A leucine one place from the end of the target chain sat at the centre of this site, with two antibody loops gathered around it. The target was an XRE-family HTH domain DNA-binding transcriptional regulator from Prosthecobacter, and the binder was an antibody Fv. All structures and binding outcomes here were predicted by computer, and none came from an assay.

Target sequence: MENPSQIDPRERAIVLALKAERERQGISAAQLAREIKISRNTIPNLERNEARPTLWVLLKICDGLKINLKELM

Starting Fv: VH: QVQLVQSGAEVKKPGSSVKVSCKASGYSLGRAIISWVRQAPGQGLEWMGRIIPVLDEINYAQKFQGRVTITADKSTSTAYMELSSLRSEDTAVYYCARAKVLHILNIRLGYWGQGTTVTVSS VL: QSVLTQPPSASGTPGQRVTISCSGSSSNIGSNYVNWYQQLPGTAPKLLIYDNSNRPRGVPDRFSGSKSGTSASLAISGLQSEDEADYYCAAWDSSLNAGVFGGGIKLTVL

Computed backbone of the complex, before any changes:
């Protein structure tokens, strides 16, 4: 398992930016997970920094929030 | 449309502090890195520091460490830069500028505020 | 004394090609993207070239950027009078954990 101090800070930043957008839209993590058909624990685990995101999951979250990942880049 | 609007010009005495505001509109601070850059008369651009609000992470240039404080208030979409113990050589135009949240190792400042003139004189 | 070194001035005549240099180190230009800023008199800086060589929308293609090792270059072909400005290179410095700018170069169009 990687040392947190050695993880590229952009990984954590994108998760937190998506969390901020989810909260702005007023959507719970559980509701978002249902809408994009992923495990109910996936989004909470990412947001609590208890799991690292995969590209696939980030794209699914973006789909559910109706935003383009490019907007963060 | 993304805009950064800064507070108005200030005239300060040596030894005092100044706090410049930078209000973002059309863009969430949750997706932003806000940098502060100053320019003394006839001089070049000088990077002072930045804040990454979602990470609660701040970097200061060594020259300003101990005198500068950069903060952000997400509820008002406003970033602040406070410079203390002002001296005449702190007379400058102070700019805020915005990068996207993933530009952490990049000085890619796509949007700039209009600048705030701070004059330090006795 | 800037961490990134630029000559203090350059000049050219309309229609010429001018190259503006920026010299750094492995902790900044060598490891990280270089961006270029144009500053017209009395105005805020404007992003001119990003991530070494890309032009933002609205920047003419006569402006080009490149990077080799720890050095970067901005080239302006077909020089025009409105190109008279100050030009700055900038990069993140990973050893300082800070942004760094070049000292700027004043371009005069004769």
């Amino acid at each position: 398992m990687e040392n947190p101090s050695q993880i590229d800070p952009r990984e954590r930043a994108i998760v937190l930016a998506l969390k901020a957008e989810r909260e702005r839209q007023g959507i719970s993590a559980a509701q978002l997970a249902r809408e994009i058909k992923i495990s109910r624990n996936t989004i909470p685990n990412l947001e609590r920094n208890e799991a690292r995101p995969t590209l696939w999951v980030l794209l699914k979250i973006c789909d559910g929030l109706k935003i383009n990942l490019k907007e963060l880049m | 449309q993304v805009q950064l609007v800064q507070s108005g010009a200030e005239v300060k005495k040596p030894g005092s502090s100044v706090k410049v505001s930078c209000k973002a509109s059309g863009y969430s601070l949750g997706r932003a890195i806000i940098s502060w850059v100053r320019q003394a008369p006839g001089q070049g651009l000088e990077w002072m520091g930045r804040i990454i609000p979602v990470l609660d992470e701040i970097n200061y240039a060594q020259k300003f460490q101990g005198r500068v404080t950069i903060t952000a208030d997400k509820s008002t979409s406003t970033a602040y830069m406070e410079l203390s113990s002002l001296r005449s050589e702190d007379t400058a135009v102070y700019y805020c500028a915005r990068a996207k949240v993933l530009h952490i190792l990049n000085i890619r400042l796509g949007y700039w505020g209009q600048g705030t003139t701070v004059t330090v004189s006795s | 004394q800037s961490v990134l070194t630029q000559p203090p001035s350059a000049s050219g005549t309309p229609g010429q090609r001018v190259t503006i240099s920026c010299s750094g180190s492995s902790s900044n230009i060598g490891s990280n993207y270089v961006n270029w800023y144009q500053q017209l008199p009395g105005t805020a800086p404007k992003l001119l070239i990003y991530d070494n060589s890309n032009r933002p929308r609205g920047v003419p293609d006569r402006f080009s950027g490149s990077k080799s090792g720890t050095s970067a270059s901005l080239a302006i072909s077909g020089l025009q009078s409105e190109d008279e400005a100050d030009y700055y290179c900038a990069a993140w410095d990973s050893s300082l954990n800070a942004g760094v700018f070049g000292g700027g170069i004043k371009l005069t169009v004769l």

Numbering is sequential along each chain. Binder residues are labelled heavy or light, and all others belong to the target. Each mutant was made from the best design so far, called the parent, and ranked against it.

At the start, heavy Lys100 through heavy Ile104 in CDR-H3 covered Leu72, Met73 and the helix residues Pro9, Arg10 and Ile14. In CDR-H2, heavy Val54 and heavy Leu55 lay against Arg12, Ala13 and Leu16. In CDR-H1, heavy Arg31 touched Leu72 and formed salt bridges with Glu21 and Glu71.

The predicted outcome of heavy Arg31 to Lys, heavy Val54 to Trp and heavy Val101 to Leu was a loss of binding. The mutant could not be placed reliably on the target. Larger side chains may have crowded Leu16 and Leu72, where the two valines had rested, but no single replacement could be blamed.

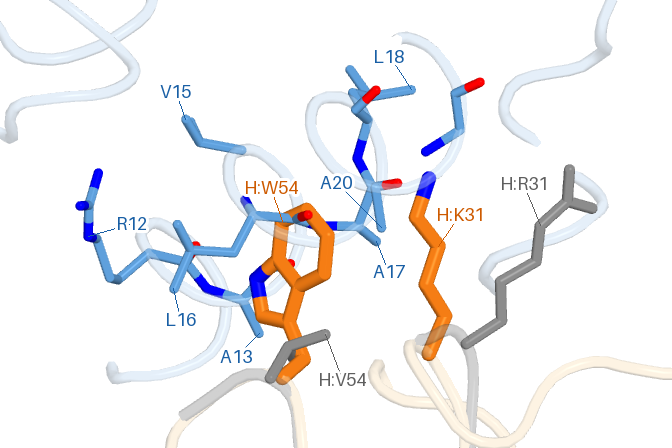
Heavy Arg31 to Lys and heavy Val54 to Trp on the parent's pose, with old side chains gray, new ones orange and target residues, including Leu16 and Glu21, blue. In every panel, a dashed line is a polar contact in that particular model; some don't hold up in repeat predictions, and the text doesn't count them.

With heavy Leu102 to Ala, the predicted affinity rose sharply, and this mutant became the parent. The leucine had contacted Arg10, Ile14, Leu72 and Met73. Alanine kept the packing against Ile14 and Met73 and the backbone-to-backbone hydrogen bond with Leu72. Heavy Lys100 gained a hydrogen bond to the Lys70 backbone, although heavy Arg31 came near the like charge of Arg24. The smaller side chain probably let the loop settle better.

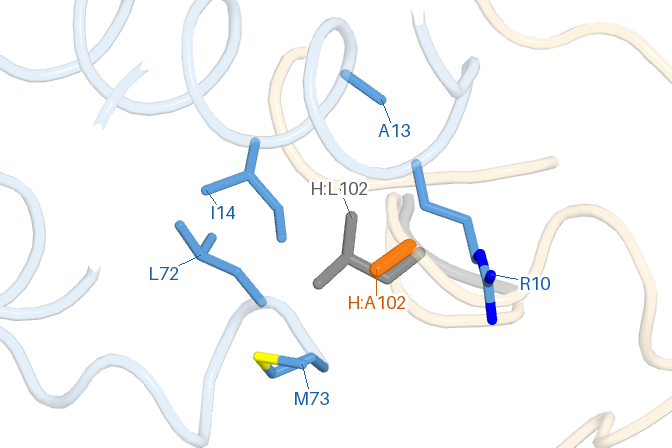
Heavy Leu102 to Ala among Arg10, Ile14, Leu72 and Met73.

In the modelled complex, the mutant with heavy Ser28 to Glu, heavy Val54 to Leu and heavy Ala102 to Ser bound far less favorably than the parent. No dependable pose emerged. Heavy Ser28 had made no steady contact, so a polar hydroxyl beside Ile14 or extra bulk at Leu16 seemed the likelier causes.

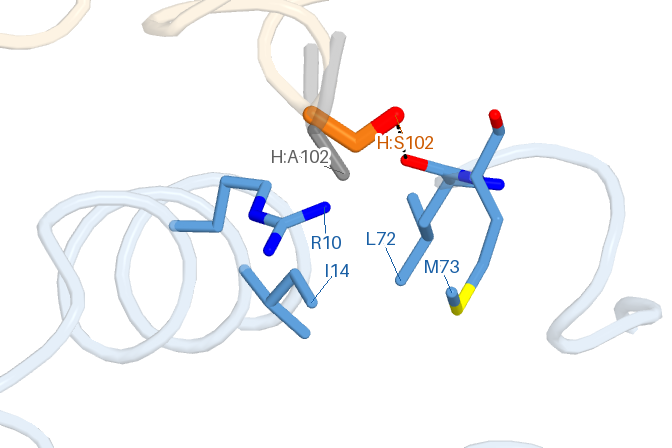
Heavy Ala102 to Ser beside Ile14, Leu72 and Met73.

Heavy Leu55 to Lys was a large predicted setback. Leucine had packed against Arg12 and Ala13, whereas lysine only grazed Pro9, Ala13 and Leu16. Heavy Ile104 also lost Arg10, though heavy Leu105 picked up Pro9. This helix face apparently preferred a branched hydrocarbon to a flexible chain carrying positive charge near an arginine.

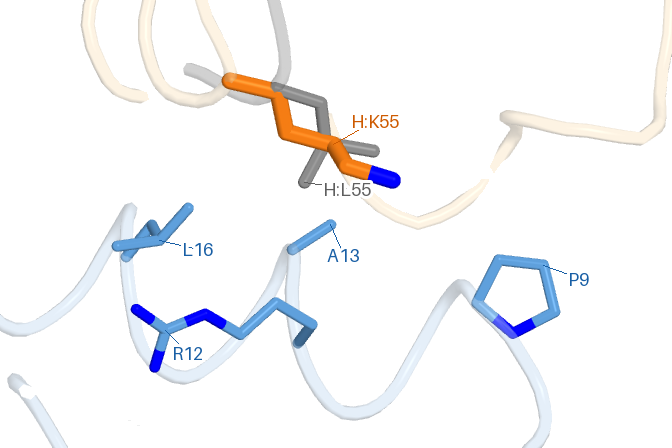
Heavy Leu55 to Lys with Pro9, Arg12, Ala13 and Leu16.

According to the prediction, the mutant with heavy Arg31 to Leu and heavy Val101 to Ile bound worse than the parent. Both new side chains reached Ala17, and heavy Tyr27 gained a hydrogen bond to the Glu71 backbone. However, the salt bridges disappeared, heavy Leu55 lost Arg12 and heavy Ile104 lost Arg10. This pair alone could not show which replacement was responsible.

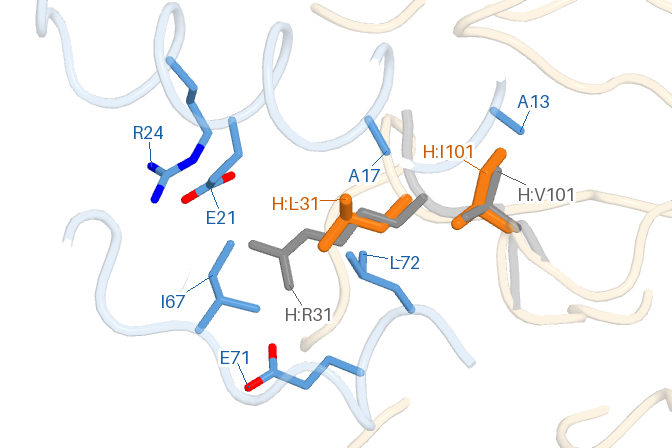
Heavy Arg31 to Leu and heavy Val101 to Ile near Ala13, Ala17, Glu21 and Leu72.

Introducing heavy Val101 to Ile alone gave a decline in computed binding. Isoleucine kept valine's contacts with Ala13 and Leu72 and added Ala17, but its neighbours paid for it: heavy Lys100 lost Met73, heavy Ala102 lost Ile14 and heavy Ile104 lost Arg10. One extra carbon seemed enough to prop the loop away from the target.

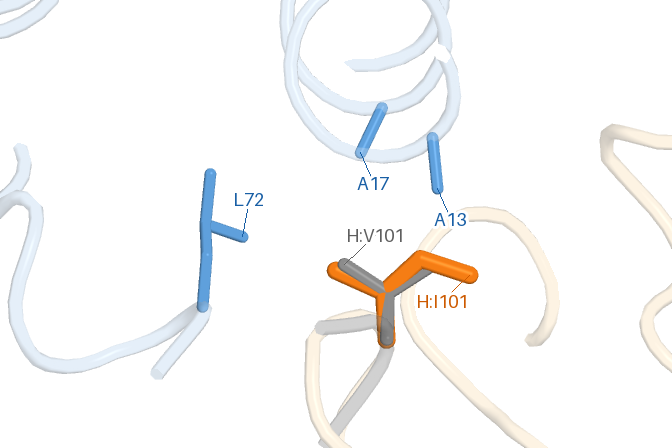
Heavy Val101 to Ile with Ala13, Ala17 and Leu72.

The computed outcome of heavy Arg31 to Asp, heavy Val54 to Ala and heavy Ala102 to Tyr was a large loss of binding. The pose was too uncertain to read contacts from. Plausible causes included an acid facing Glu21 and Glu71, less cover for Leu16, and a ring forced into the alanine's space.

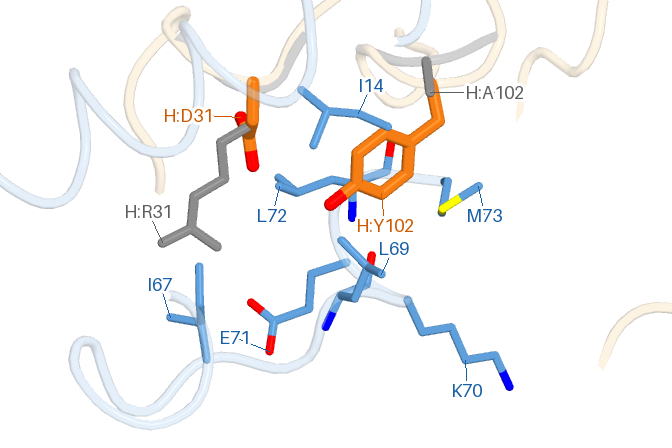
Heavy Ala102 to Tyr and heavy Arg31 to Asp on the parent's pose, near Ile14, Glu71, Leu72 and Met73.

With heavy Arg31 to Leu alone, the predicted affinity stayed about where it was, and the parent was kept. Leucine gave up the salt bridges but packed against Ala17 and Leu72, while heavy Tyr27 bonded to the Glu71 backbone. Those contacts, plus relief from repulsion by Arg24, probably balanced the loss. That pointed to the isoleucine as the liability in the earlier pair.

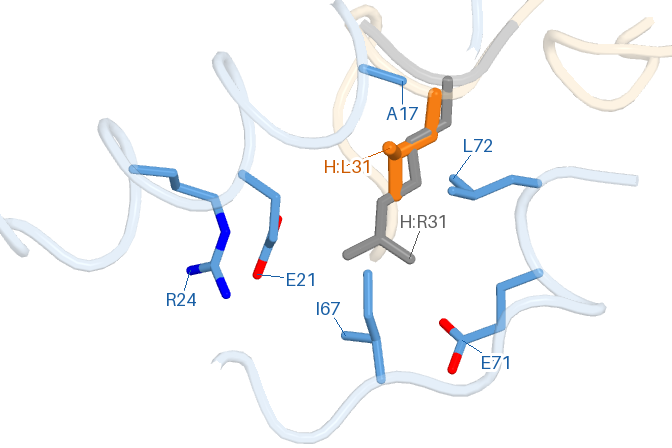
Heavy Arg31 to Leu among Ala17, Glu21, Arg24, Glu71 and Leu72.

When modelled with the target, the mutant with heavy Arg31 to Asn, heavy Ala102 to Tyr and heavy Ile104 to Asp bound far less favorably than the parent. It had no trustworthy placement. Tyrosine may have been too large, and aspartate removed the hydrophobic side chain that had covered Pro9 and Arg10.

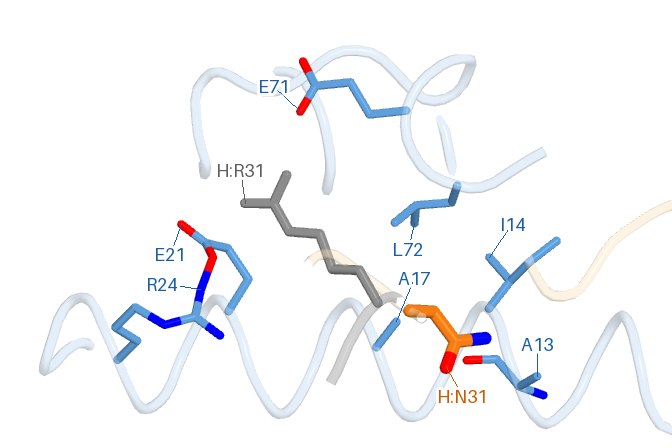
Heavy Arg31 to Asn on the parent's pose, near Glu21, Arg24 and Glu71.

Heavy Gly30 to Ser with heavy His103 to Gln was a large predicted improvement, and both were carried into the new parent. Serine brushed Ala17 and Ala20, where glycine had brushed only Ala17, and glutamine touched Met73 more lightly than histidine had. These small changes hardly explained the gain. It may have been indirect, since heavy Tyr27 bonded to the Glu71 backbone, heavy Val54 reached Ala13, and heavy Arg31 was no longer close to Arg24.

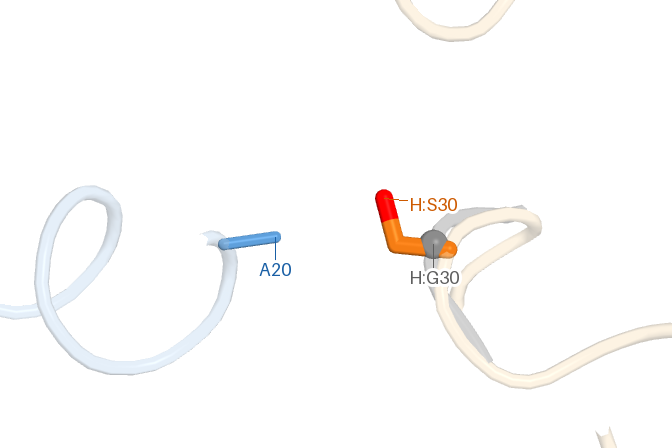
Heavy Gly30 to Ser beside Ala20.

By the prediction, the mutant with heavy Lys100 to Ala and heavy Val101 to Leu bound far worse than the parent. Lysine had bonded to the Lys70 backbone and lain along Glu71, Leu72 and Met73, but alanine kept only Met73. The new leucine held Ala13 and lost Leu72. Heavy Tyr27 also lost its hydrogen bond and heavy Ala102 lost Ile14, suggesting that the whole grip had loosened.

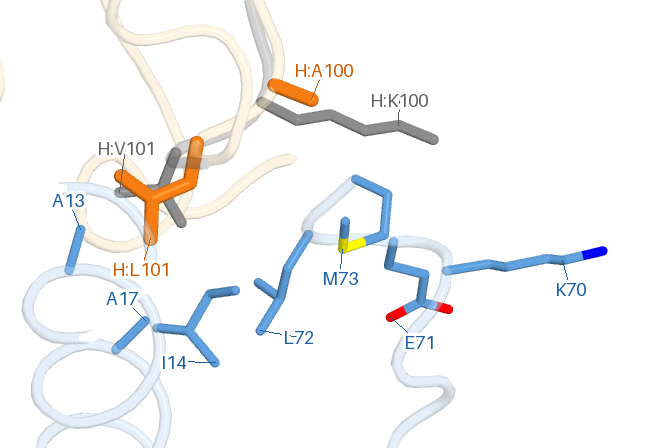
Heavy Lys100 to Ala and heavy Val101 to Leu with Ala13 and Lys70 through Met73.

Introducing heavy Val54 to Ile and heavy Ala102 to Val gave a steep decline in predicted binding. No reliable pose was obtained. Both replacements added bulk, one against Ala13 and Leu16 and the other against Ile14 and Met73, and either could have spoiled a close fit.

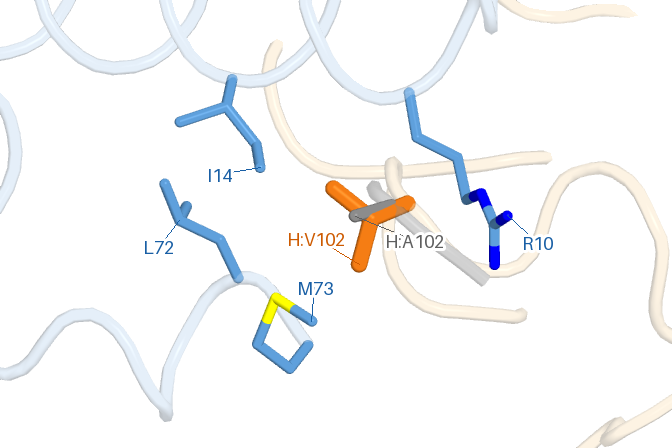
Heavy Ala102 to Val with Arg10, Ile14, Leu72 and Met73.

The outcome of heavy Ser30 to Asp with heavy Arg31 to Leu was no real change in predicted binding, so the parent stayed. Aspartate met Ala20 more fully than serine had, and leucine again traded the salt bridges for Ala17. Heavy Val54 and heavy Val101 both lost Ala13, and the gains and losses apparently cancelled.

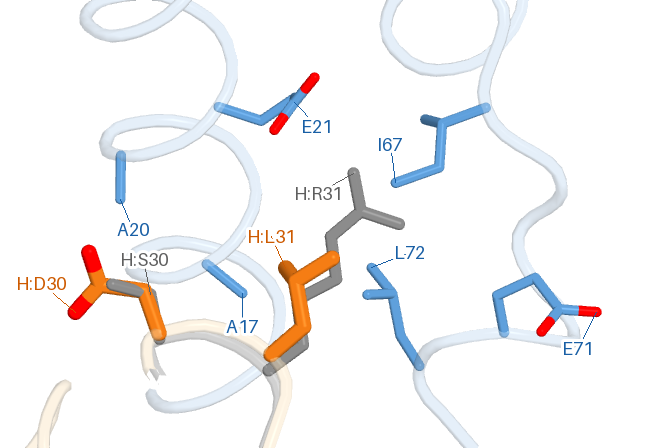
Heavy Ser30 to Asp and heavy Arg31 to Leu near Ala17, Ala20, Glu21 and Leu72.

With heavy Arg31 to Lys, heavy Leu55 to Trp and heavy Lys100 to Trp, the computed affinity fell sharply. The mutant's position on the target was unresolved. Large, rigid rings may have fitted poorly where leucine had met Arg12 and Ala13 and where a slender lysine had reached the Lys70 backbone.

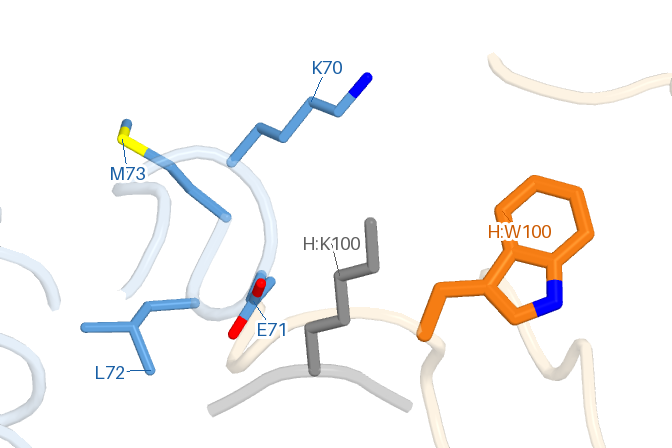
Heavy Lys100 to Trp on the parent's pose, beside Lys70 through Met73.

In the modelled complex, the mutant with heavy Ser30 to Asn and heavy Leu55 to Asn bound far less favorably than the parent. Heavy Asn30 packed against Ala20 and heavy Gln103 against Met73, but heavy Asn55 left Arg12 and Ala13 and only skimmed Leu16. Heavy Val54 and heavy Val101 lost Ala13 too. As with lysine earlier, a polar replacement for heavy Leu55 was the likely problem.

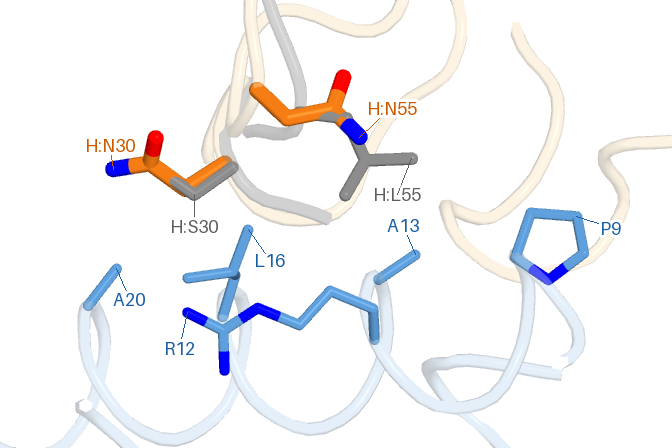
Heavy Leu55 to Asn and heavy Ser30 to Asn along Arg12, Ala13, Leu16 and Ala20.

Heavy Val54 to Ile with heavy Ala102 to Thr was a large predicted setback. Threonine added packing against Arg10 and Leu72 and a further hydrogen bond to the Leu72 backbone, yet heavy Ile54 and heavy Val101 no longer touched Ala13. Its packing resembled that of the original heavy Leu102, suggesting that extra contact here cost fit elsewhere, though the isoleucine may have contributed.

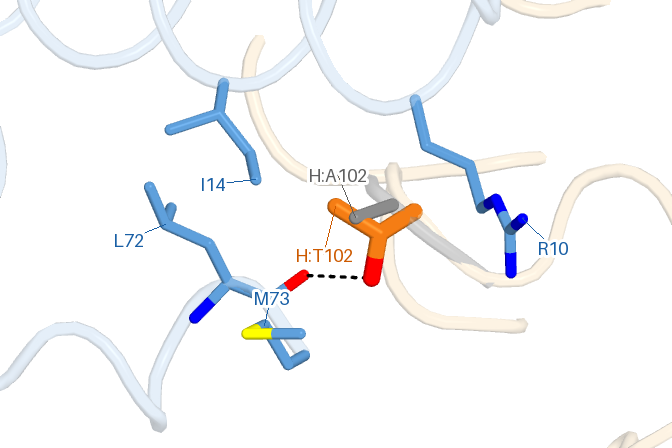
Heavy Ala102 to Thr among Arg10, Ile14, Leu72 and Met73.

According to the prediction, the mutant with heavy Tyr27 to Phe, heavy Leu55 to Phe and heavy Leu105 to Ser bound worse than the parent. Lacking a hydroxyl, heavy Phe27 lost the bond to the Glu71 backbone. Heavy Phe55 kept Arg12 and Ala13 and added Leu16, but heavy Val54 lost Ala13. Heavy position 105 made no steady contact either way, so the other two replacements were the likelier causes.

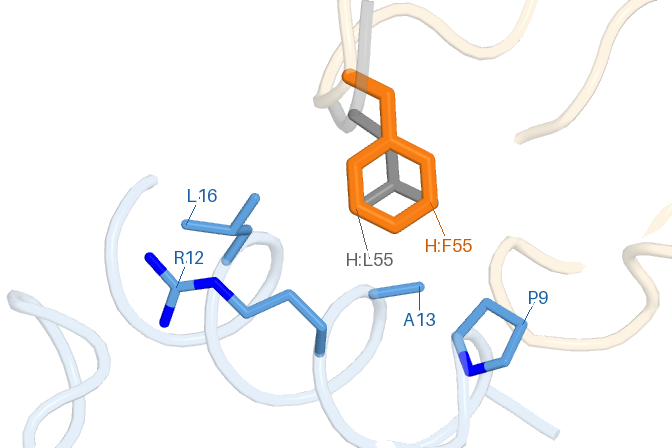
Heavy Leu55 to Phe with Pro9, Arg12, Ala13 and Leu16.

Introducing heavy Arg31 to Leu, heavy Leu105 to Tyr and light Tyr33 to Asn gave an improvement in predicted binding, and all three were kept. Heavy Leu31 packed against Ala17 and Leu72, and heavy Tyr105 made a new contact with Arg10. Light position 33, in CDR-L1, had no steady contact before or after. Aromatic rings often pack well against arginine, so tyrosine was a plausible source of the gain, but it was never tested alone.

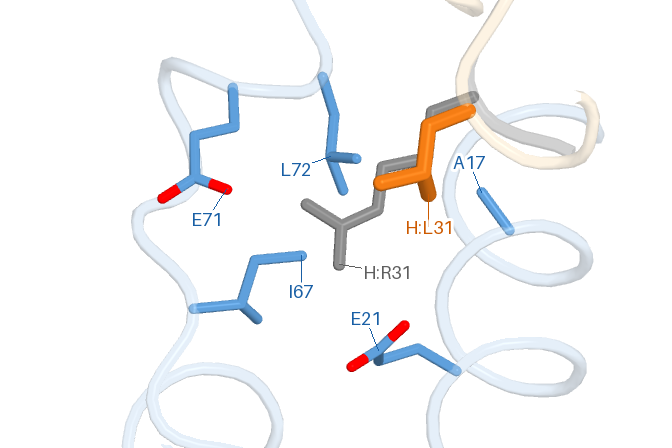
Heavy Arg31 to Leu beside Ala17, Glu21, Glu71 and Leu72.

That mutant ranked best overall, with a confidently modelled interface and far better predicted binding than the start. It carried heavy Ser30, heavy Leu31, heavy Ala102, heavy Gln103, heavy Tyr105 and light Asn33.

Final Fv: VH: QVQLVQSGAEVKKPGSSVKVSCKASGYSLSLAIISWVRQAPGQGLEWMGRIIPVLDEINYAQKFQGRVTITADKSTSTAYMELSSLRSEDTAVYYCARAKVAQIYNIRLGYWGQGTTVTVSS VL: QSVLTQPPSASGTPGQRVTISCSGSSSNIGSNNVNWYQQLPGTAPKLLIYDNSNRPRGVPDRFSGSKSGTSASLAISGLQSEDEADYYCAAWDSSLNAGVFGGGIKLTVL

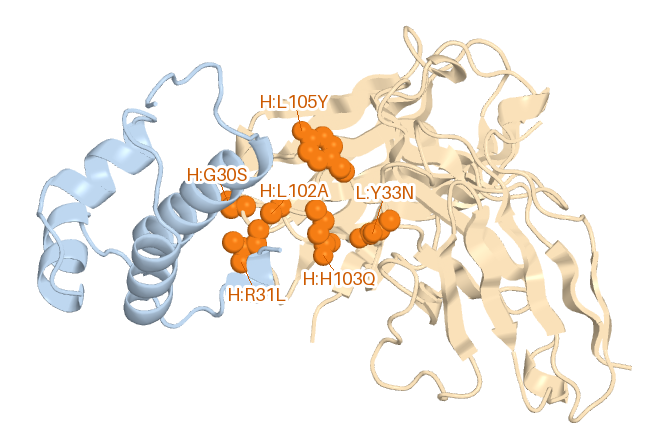
The whole final complex, with the target pale blue, the binder pale orange and side chains that differ from the start as orange spheres.

For this target, the predictions favored a closely seated CDR-H3. That meant heavy Lys100 reaching the Lys70 backbone, a compact heavy Val101 on Leu72, and above all a small heavy Ala102, whose backbone bonded to Leu72. Heavy Ile104 and heavy Tyr105 covered the patch at Pro9 and Arg10. The helix face from Arg12 to Leu16 suited the modest hydrophobic side chains of heavy Val54 and heavy Leu55, while heavy Tyr27 supplied a hydroxyl for the Glu71 backbone. Heavy Ser30 and heavy Gln103 were favored as a pair, and heavy position 31 accepted arginine or leucine, so its salt bridges were optional.

The predictions disfavored polar side chains at heavy position 55 and added bulk at heavy positions 101 and 102, even when it brought new contacts. Every mutant that replaced heavy Val54 or heavy Lys100 also fared worse, although neither was changed alone.